Edits to a minibinder against a Pseudoalteromonas LON peptidase substrate-binding domain-containing protein

Target sequence: MIRALFPLPIFLLPGGVTRLRIFEPRYLSMVKHVLKNNCGFVLCVYQKDTIHNVPKRGAYVNIVDFNQDESGQLLIDVVAECLVNIEEVWVDADNLRQGRVARIESPLWNIDENNDEGIDEHLREALKRVHAANPELSALYPSKQYSDPVWVASRWLEILPVSIKQKENTLHLQHFEQIRDFLHTLINPN

Starting binder sequence: MSILDVFKDDKDDEGFREMKRVVERMKRLAKSGDLDEFGKAFEEFIRLANEYLERKGFPRIFAR

Computed backbone of the complex, before any changes:
Amino acid sequence: MIRALFPLPIFLLPGGVTRLRIFEPRYLSMVKHVLKNNCGFVLCVYQKDTIHNVPKRGAYVNIVDFNQDESGQLLIDVVAECLVNIEEVWVDADNLRQGRVARIESPLWNIDENNDEGIDEHLREALKRVHAANPELSALYPSKQYSDPVWVASRWLEILPVSIKQKENTLHLQHFEQIRDFLHTLINPN
Amino acid sequence: MSILDVFKDDKDDEGFREMKRVVERMKRLAKSGDLDEFGKAFEEFIRLANEYLERKGFPRIFAR
Repeated sequence: MIRALFPLPIFLLPGGVTRLRIFEPRYLSMVKHVLKNNCGFVLCVYQKDTIHNVPKRGAYVNIVDFNQDESGQLLIDVVAECLVNIEEVWVDADNLRQGRVARIESPLWNIDENNDEGIDEHLREALKRVHAANPELSALYPSKQYSDPVWVASRWLEILPVSIKQKENTLHLQHFEQIRDFLHTLINPN
Repeated sequence: MSILDVFKDDKDDEGFREMKRVVERMKRLAKSGDLDEFGKAFEEFIRLANEYLERKGFPRIFAR
């Protein structure tokens, strides 16, 4: 599928939410086109050493809400539906990045039935503490899926102070316990 | 953090260094389990990141 690409210095996983201030005419036009066609666009991590600053992977996002800031600039809330592979990139006549993208349909990490302590109580309760201490972050998630271990791990990866390379490397892990173990190297839930 | 990786060539910028100090504090807070202070530090990081991004011509993230 062909979708607009928006490189930003933000790492987003499925179920992840962010709010963007849109002020540039090309991005205002992108938002209008996305709404008219009832489709999404791709958020991807800005990459300096690639053509058009676009990486090989991104998050396919849908606009779920609109607001205005104090100066009347457009605010959009976006939610990531899935990851995509970015296979081809160009710039259109409006100077907007476009790409041929393919949905990644596989789960981020598989939960093994024989090792199904997939819900990590410590990571879940620790994330609740972080949300309680940061009301603005918490407000992005009106429905908090704390019972979903993949949702919990994804929210941690989005906020943890690790390199983008380390975050990307987690997407090559096949089994959920590997992500759980990685997160425990960084977080003491007690 | 993605911002520090994306803009690593700007390591002498004071805003970049402030973000790096908060990120190092966040690492320590996560490791020690002081999650209330981790949540507050993340809020401070977002504020610094948005000031930095605006100066570099990027949209603000987690905008309010």

The 64-residue binder spans several patches of the target. Its first helix and the loop after its third helix meet the region around target P9, and its C-terminal tail pairs with the strand carrying target R19. Its N-terminus and second helix lie against target P161, while its third helix covers a helical surface that includes target A126, R129, V130 and L137. All structures and effects on binding described here are computed, not measured.

Each mutant is compared with the parent, the best design up to that point. Edits always refer to binder residues.

Mutant 1. After D5S, the predicted affinity for the target is lower. In the first helix, D5 rests against target S163 and I164 and hydrogen-bonds to the I164 backbone. Serine keeps the I164 interactions but no longer reaches S163, so the shorter side chain may cover this edge less well. The edit is dropped.

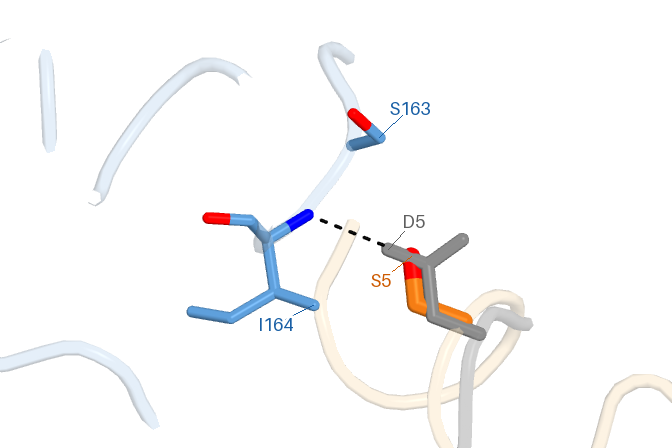
D5S beside target S163 and I164, with the old side chain in gray, the new one in orange and target residues in blue. These views use one predicted model apiece and draw its polar contacts as dashes; the discussion ignores those that don't recur across predictions.

Mutant 2. Following I61L, the modelled complex is less stable. I61, in the binder's tail, only grazes target R19. Leucine settles against target I10, and binder E54 gains a salt bridge with target R21. These apparently favorable contacts do not explain the loss. The parent is retained.

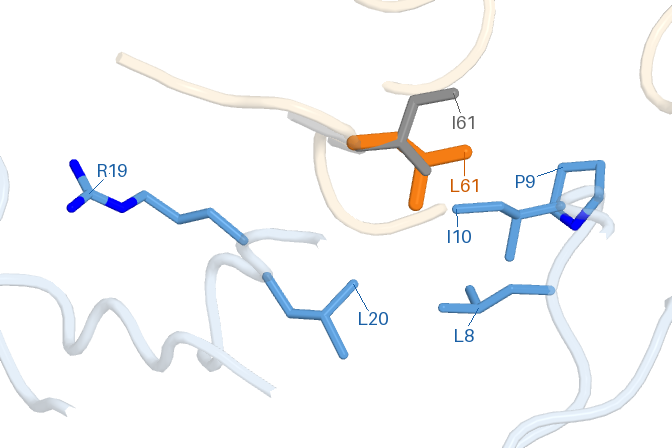
I61L near target P9, I10 and R19.

Mutant 3. With D36E engineered into the binder, the target is predicted to find it a tighter partner. D36, early in the third helix, forms a salt bridge with target R129. The longer glutamate gives this up and just brushes target A133. Meanwhile the binder's G33 backbone hydrogen-bonds to target R129, and binder E54 pairs with target R21. The benefit may therefore be indirect, although the E54 bridge also appeared in the weaker mutant 2. D36E is carried forward.

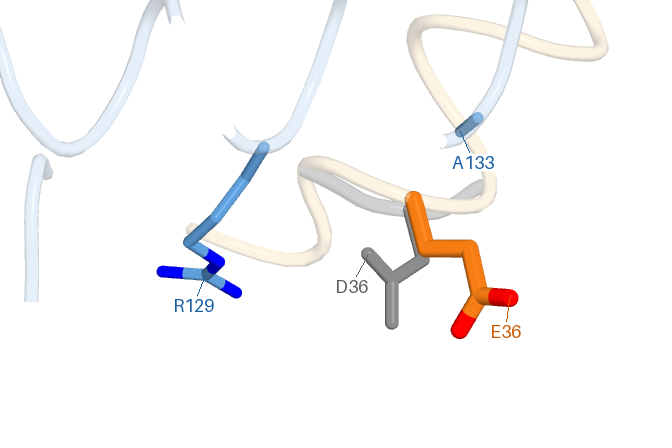
D36E beside target R129 and A133.

Mutant 4. In the model, L35F raises affinity. L35, also in the third helix, lies against target A126 and R129. Phenylalanine keeps both and extends to target H122, W156 and I187, although the binder's G33 hydrogen bond is lost. The larger ring probably fills a partly aromatic, largely nonpolar recess that leucine leaves open. L35F joins D36E in the parent.

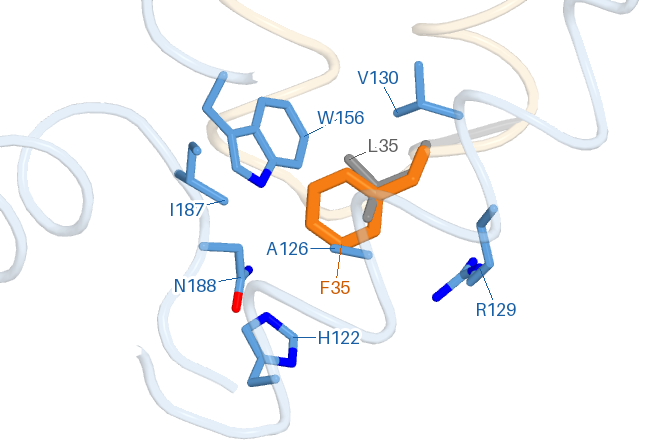
L35F among target H122, A126, R129, W156 and I187.

Mutant 5. The computed binding call for E36K, I61T and F62K together is a loss. K36 leans on target A133, and T61 moves from target I10 to F6 and R21. F62 had touched target L140 and made a backbone hydrogen bond with R19; K62 loses both and sits beside the like-charged target R21. The whole binder shifts, with its I3 replacing M1 at target P161 and V162. Trading a hydrophobic anchor for charge repulsion is a plausible cause, but the edits cannot be separated. None is kept.

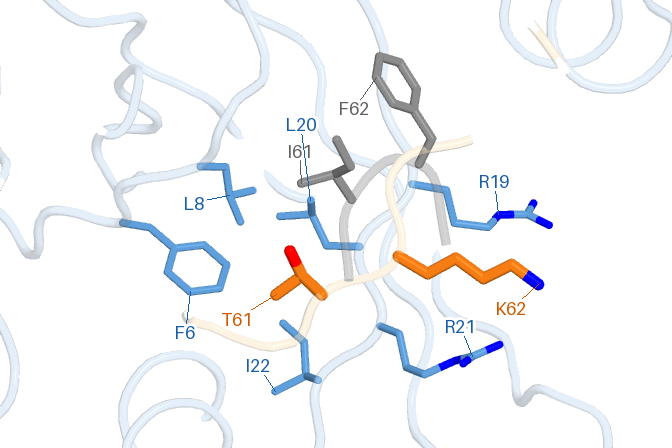
I61T and F62K near target F6, R19 and R21, with the old binder laid onto the new pose.

Mutant 6. After A30I, the predicted affinity is about the same. A30, in the second helix, makes a backbone hydrogen bond with target N188. Isoleucine preserves it and adds contact with target W156 and I187, but binder F38 loses W156 and binder M1 loses target L160. The new packing may simply replace existing packing. The parent stands.

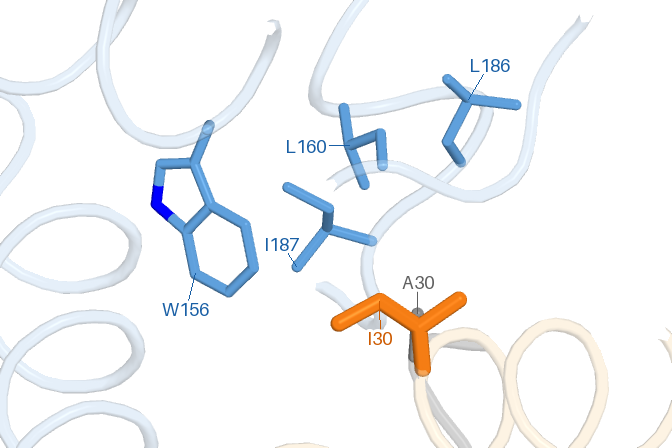
A30I near target W156, L160 and I187.

Mutant 7. Following G33P, the complex is predicted to be much less stable. G33 lies in the loop between the second and third helices, at the fringe of target R129 and N188. Proline makes a backbone hydrogen bond to R129, yet binder F35 loses target H122 and binder R60 loses its backbone bond with target R21. The rigid ring may distort a turn that needs glycine's freedom to position the third helix. The edit is discarded.

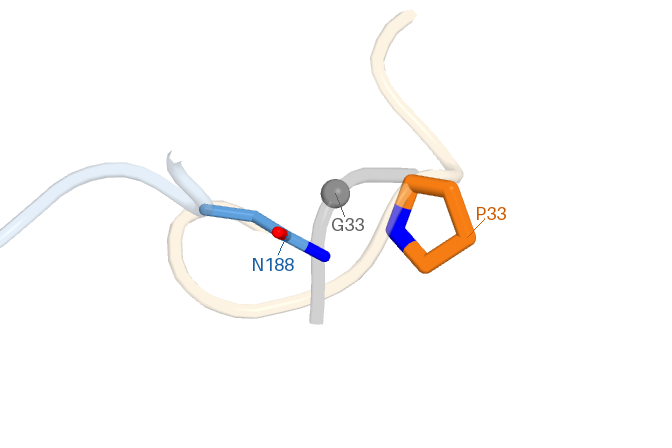
G33P beside target N188.

Mutant 8. With F7I, the target is expected to find the binder a far looser partner. F7, in the first helix, rests on target P9, whereas isoleucine makes no lasting target contact. Binder F58 also comes away from P9. Aromatic rings stack well on proline, and F7 probably both covers P9 and holds F58 in place. F7 is retained.

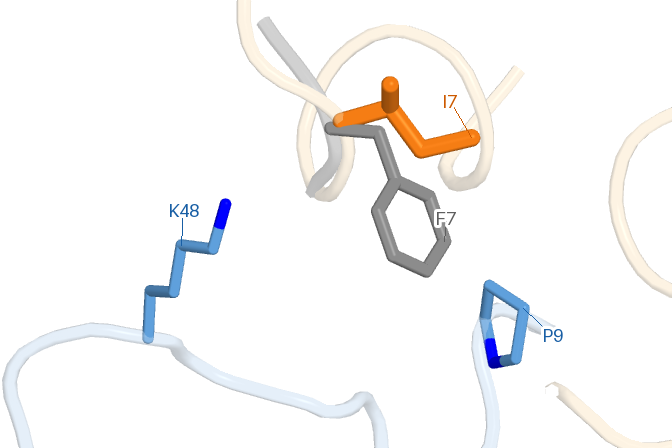
F7I near target P9 and K48.

Mutant 9. Together, F35Y, E36R and F58V sharply lower the modelled affinity. Y35 occupies much the same recess as phenylalanine and hydrogen-bonds to target H122, while R36 lies against target A133. V58 loses the contacts F58 made with target P9 and Y46, and binder F7 leaves P9 too. This echoes mutant 8 and suggests that the two rings support each other, though no edit is isolated here. The set is dropped.

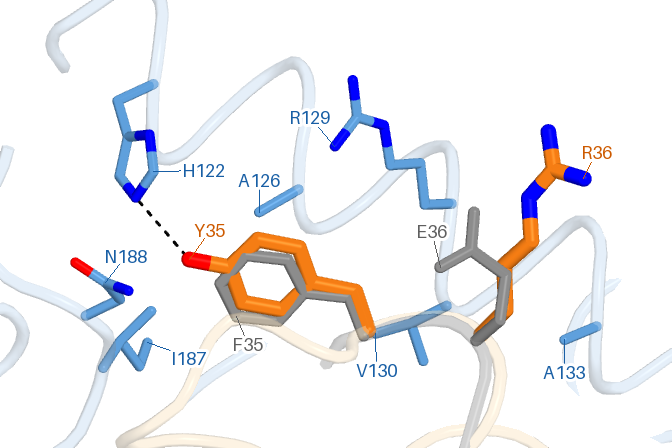
F35Y and E36R near target H122, R129, A133 and I187.

Mutant 10. The predicted binding call for A30V, G39R and E43D is a large loss. In the parent, A30 and G39 make backbone hydrogen bonds to target N188 and N134, respectively, and E43 sits near the like-charged target E136. The mutant cannot be placed reliably on the target, so its contacts are unknown. Arginine may be too bulky where the third helix approaches closely, but this remains conjecture. The parent is unchanged.

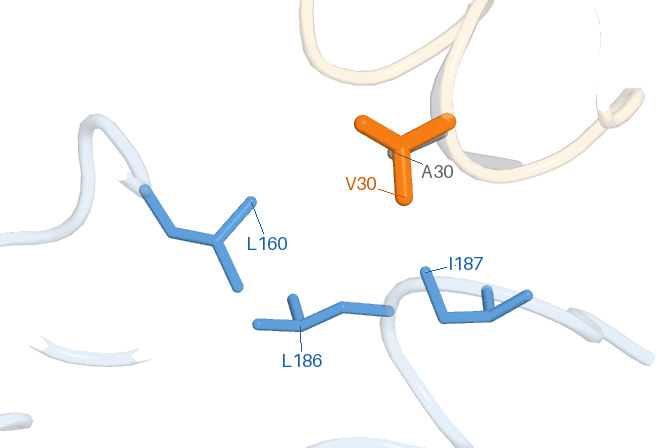
A30V, one of this mutant's edits, near target L160, L186 and I187.

Mutant 11. After G39V, the computed affinity is much lower. Valine touches target V130, A133 and N134, but the backbone hydrogen bond to N134 disappears. Binder F35 also loses target H122, and binder F38 loses target W156. A side chain here probably wedges the helix away from the target, which would also fit the result with arginine in mutant 10. G39 stays.

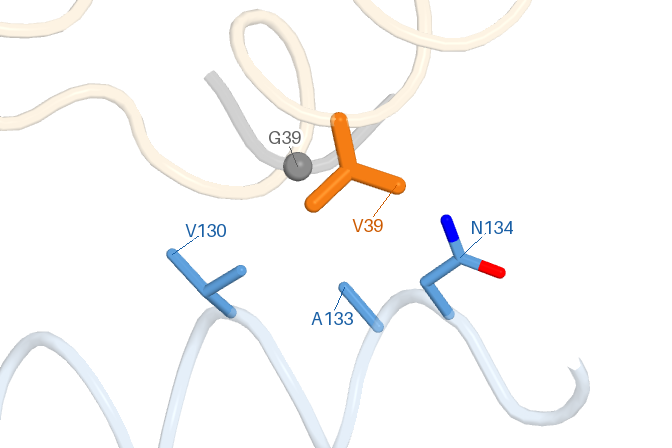
G39V against target V130, A133 and N134.

Mutant 12. Following S2A, K27A and F62Y, the modelled complex is more stable. A2 keeps the serine's contacts with target P9 and I164 and adds I10. A27 largely withdraws from target P161, which binder V23 now touches. Y62 retains target L140 and the backbone bond with R19, while gaining contact with target I10 and T18 and a backbone hydrogen bond to T18. Closer seating at both ends of the binder may explain the gain, but no single edit can be credited. All three are carried forward.

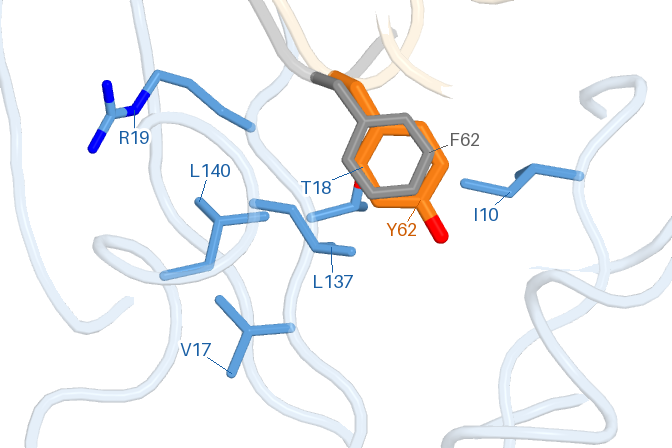
F62Y among target I10, T18, R19 and L140.

Mutant 13. With M1F, F42Y and P59L installed, the binder is predicted to be a looser partner. F1 keeps the methionine's contacts with target I159 through V162, and Y42 still meets target L137 and I159. L59 adds target F23 to the proline's contacts with target F6 and L8. However, binder Y62 detaches from target T18, and binder A2 from target I10. Removing the proline may loosen the tail, although the other edits could contribute. None is kept.

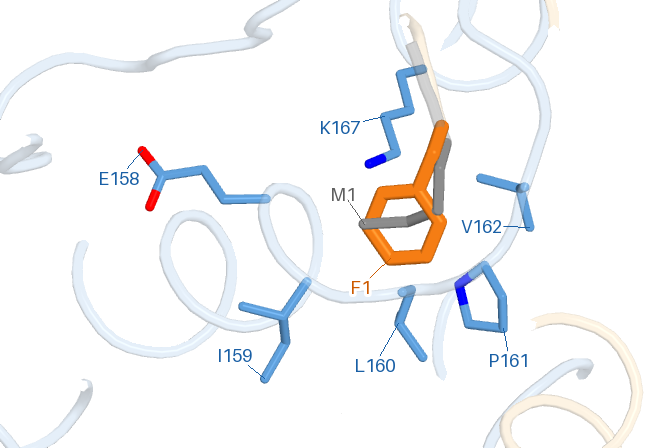
M1F, one of this mutant's edits, beside target I159, L160, P161 and V162.

Mutant 14. In combination, M1V, D5W and K40Y lower the predicted affinity. V1 keeps only target P161, losing I159, L160 and the backbone bond with V162. W5 still covers target S163 and I164 but lacks the aspartate's hydrogen bond, and Y40 rests on target A133, which lysine only skimmed. Binder M26 and F38 also leave target P161. A weaker grip on this target loop probably outweighs a new salt bridge between binder E36 and target R129. The set is discarded.

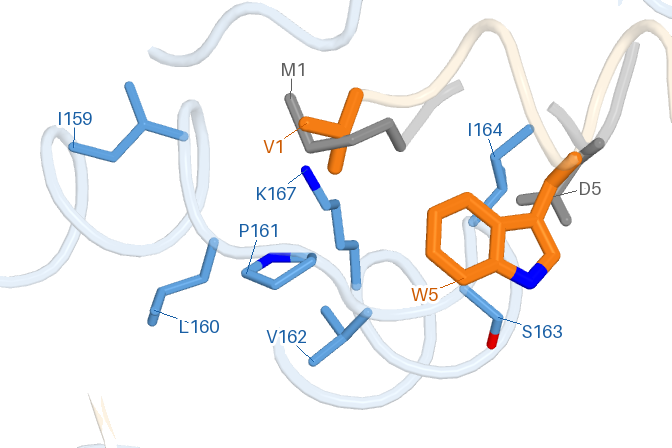
M1V and D5W along target I159 through I164.

Mutant 15. The computed binding call for A30V alone is essentially no change. Valine keeps the backbone bond with target N188 and reaches target W156, L160 and I187, while binder F38 loses L160. As with isoleucine, contacts seem to be traded between neighbors. The result also suggests that A30V was not by itself responsible for the loss in mutant 10. A30 is retained.

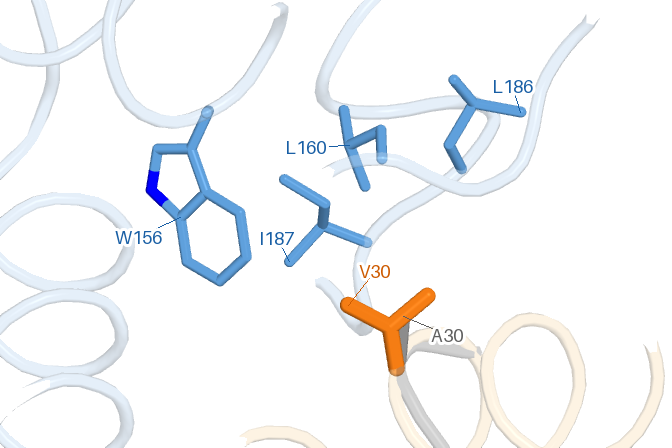
A30V near target W156, L160 and I187.

Mutant 16. After K40V, the predicted affinity is about the same. Both side chains make only glancing contact with target A133, suggesting that this third-helix position is peripheral. Binder E36 gains a salt bridge with target R129, without evident benefit. The edit is not adopted.

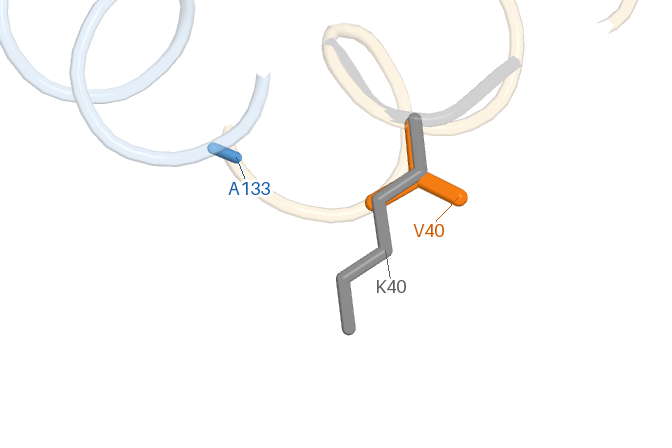
K40V beside target A133.

The best design overall is mutant 12, which carries S2A, K27A, L35F, D36E and F62Y. Its interface is modelled with confidence, and it is predicted to bind far better than the starting binder.

Final binder sequence: MAILDVFKDDKDDEGFREMKRVVERMARLAKSGDFEEFGKAFEEFIRLANEYLERKGFPRIYAR

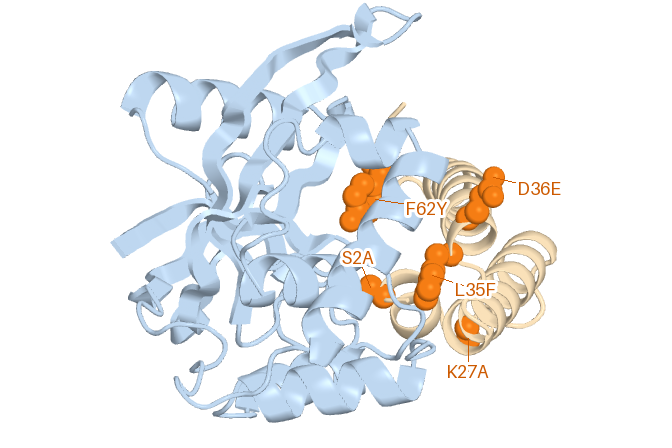
The final complex, with the target in pale blue, the binder in pale orange and the side chains that differ from the start as orange spheres.

For this target, the predictions favor aromatic side chains at several binder positions: F35 in the recess by target H122, W156 and I187, F7 and F58 around target P9, and Y62 by target I10, T18 and L140. The evidence is most direct for F35 and F7, which were tested through single edits. Binder F38 and F42 supply further hydrophobic contact around target I159. The favored designs also keep M1 and D5 along target I159 through I164, with I61 in a tail that pairs with the backbone of target R19.

The models prefer glycine in the binder's turn at 33 and at its close approach at 39. They also prefer glutamate to aspartate at 36, apparently without needing a salt bridge there. Extra hydrophobic bulk at 30, or valine at 40, brings no predicted benefit. The changes to avoid are proline at 33, a bulky residue at 39, loss of a ring beside target P9 and, less certainly, a positive charge at 62 near target R21.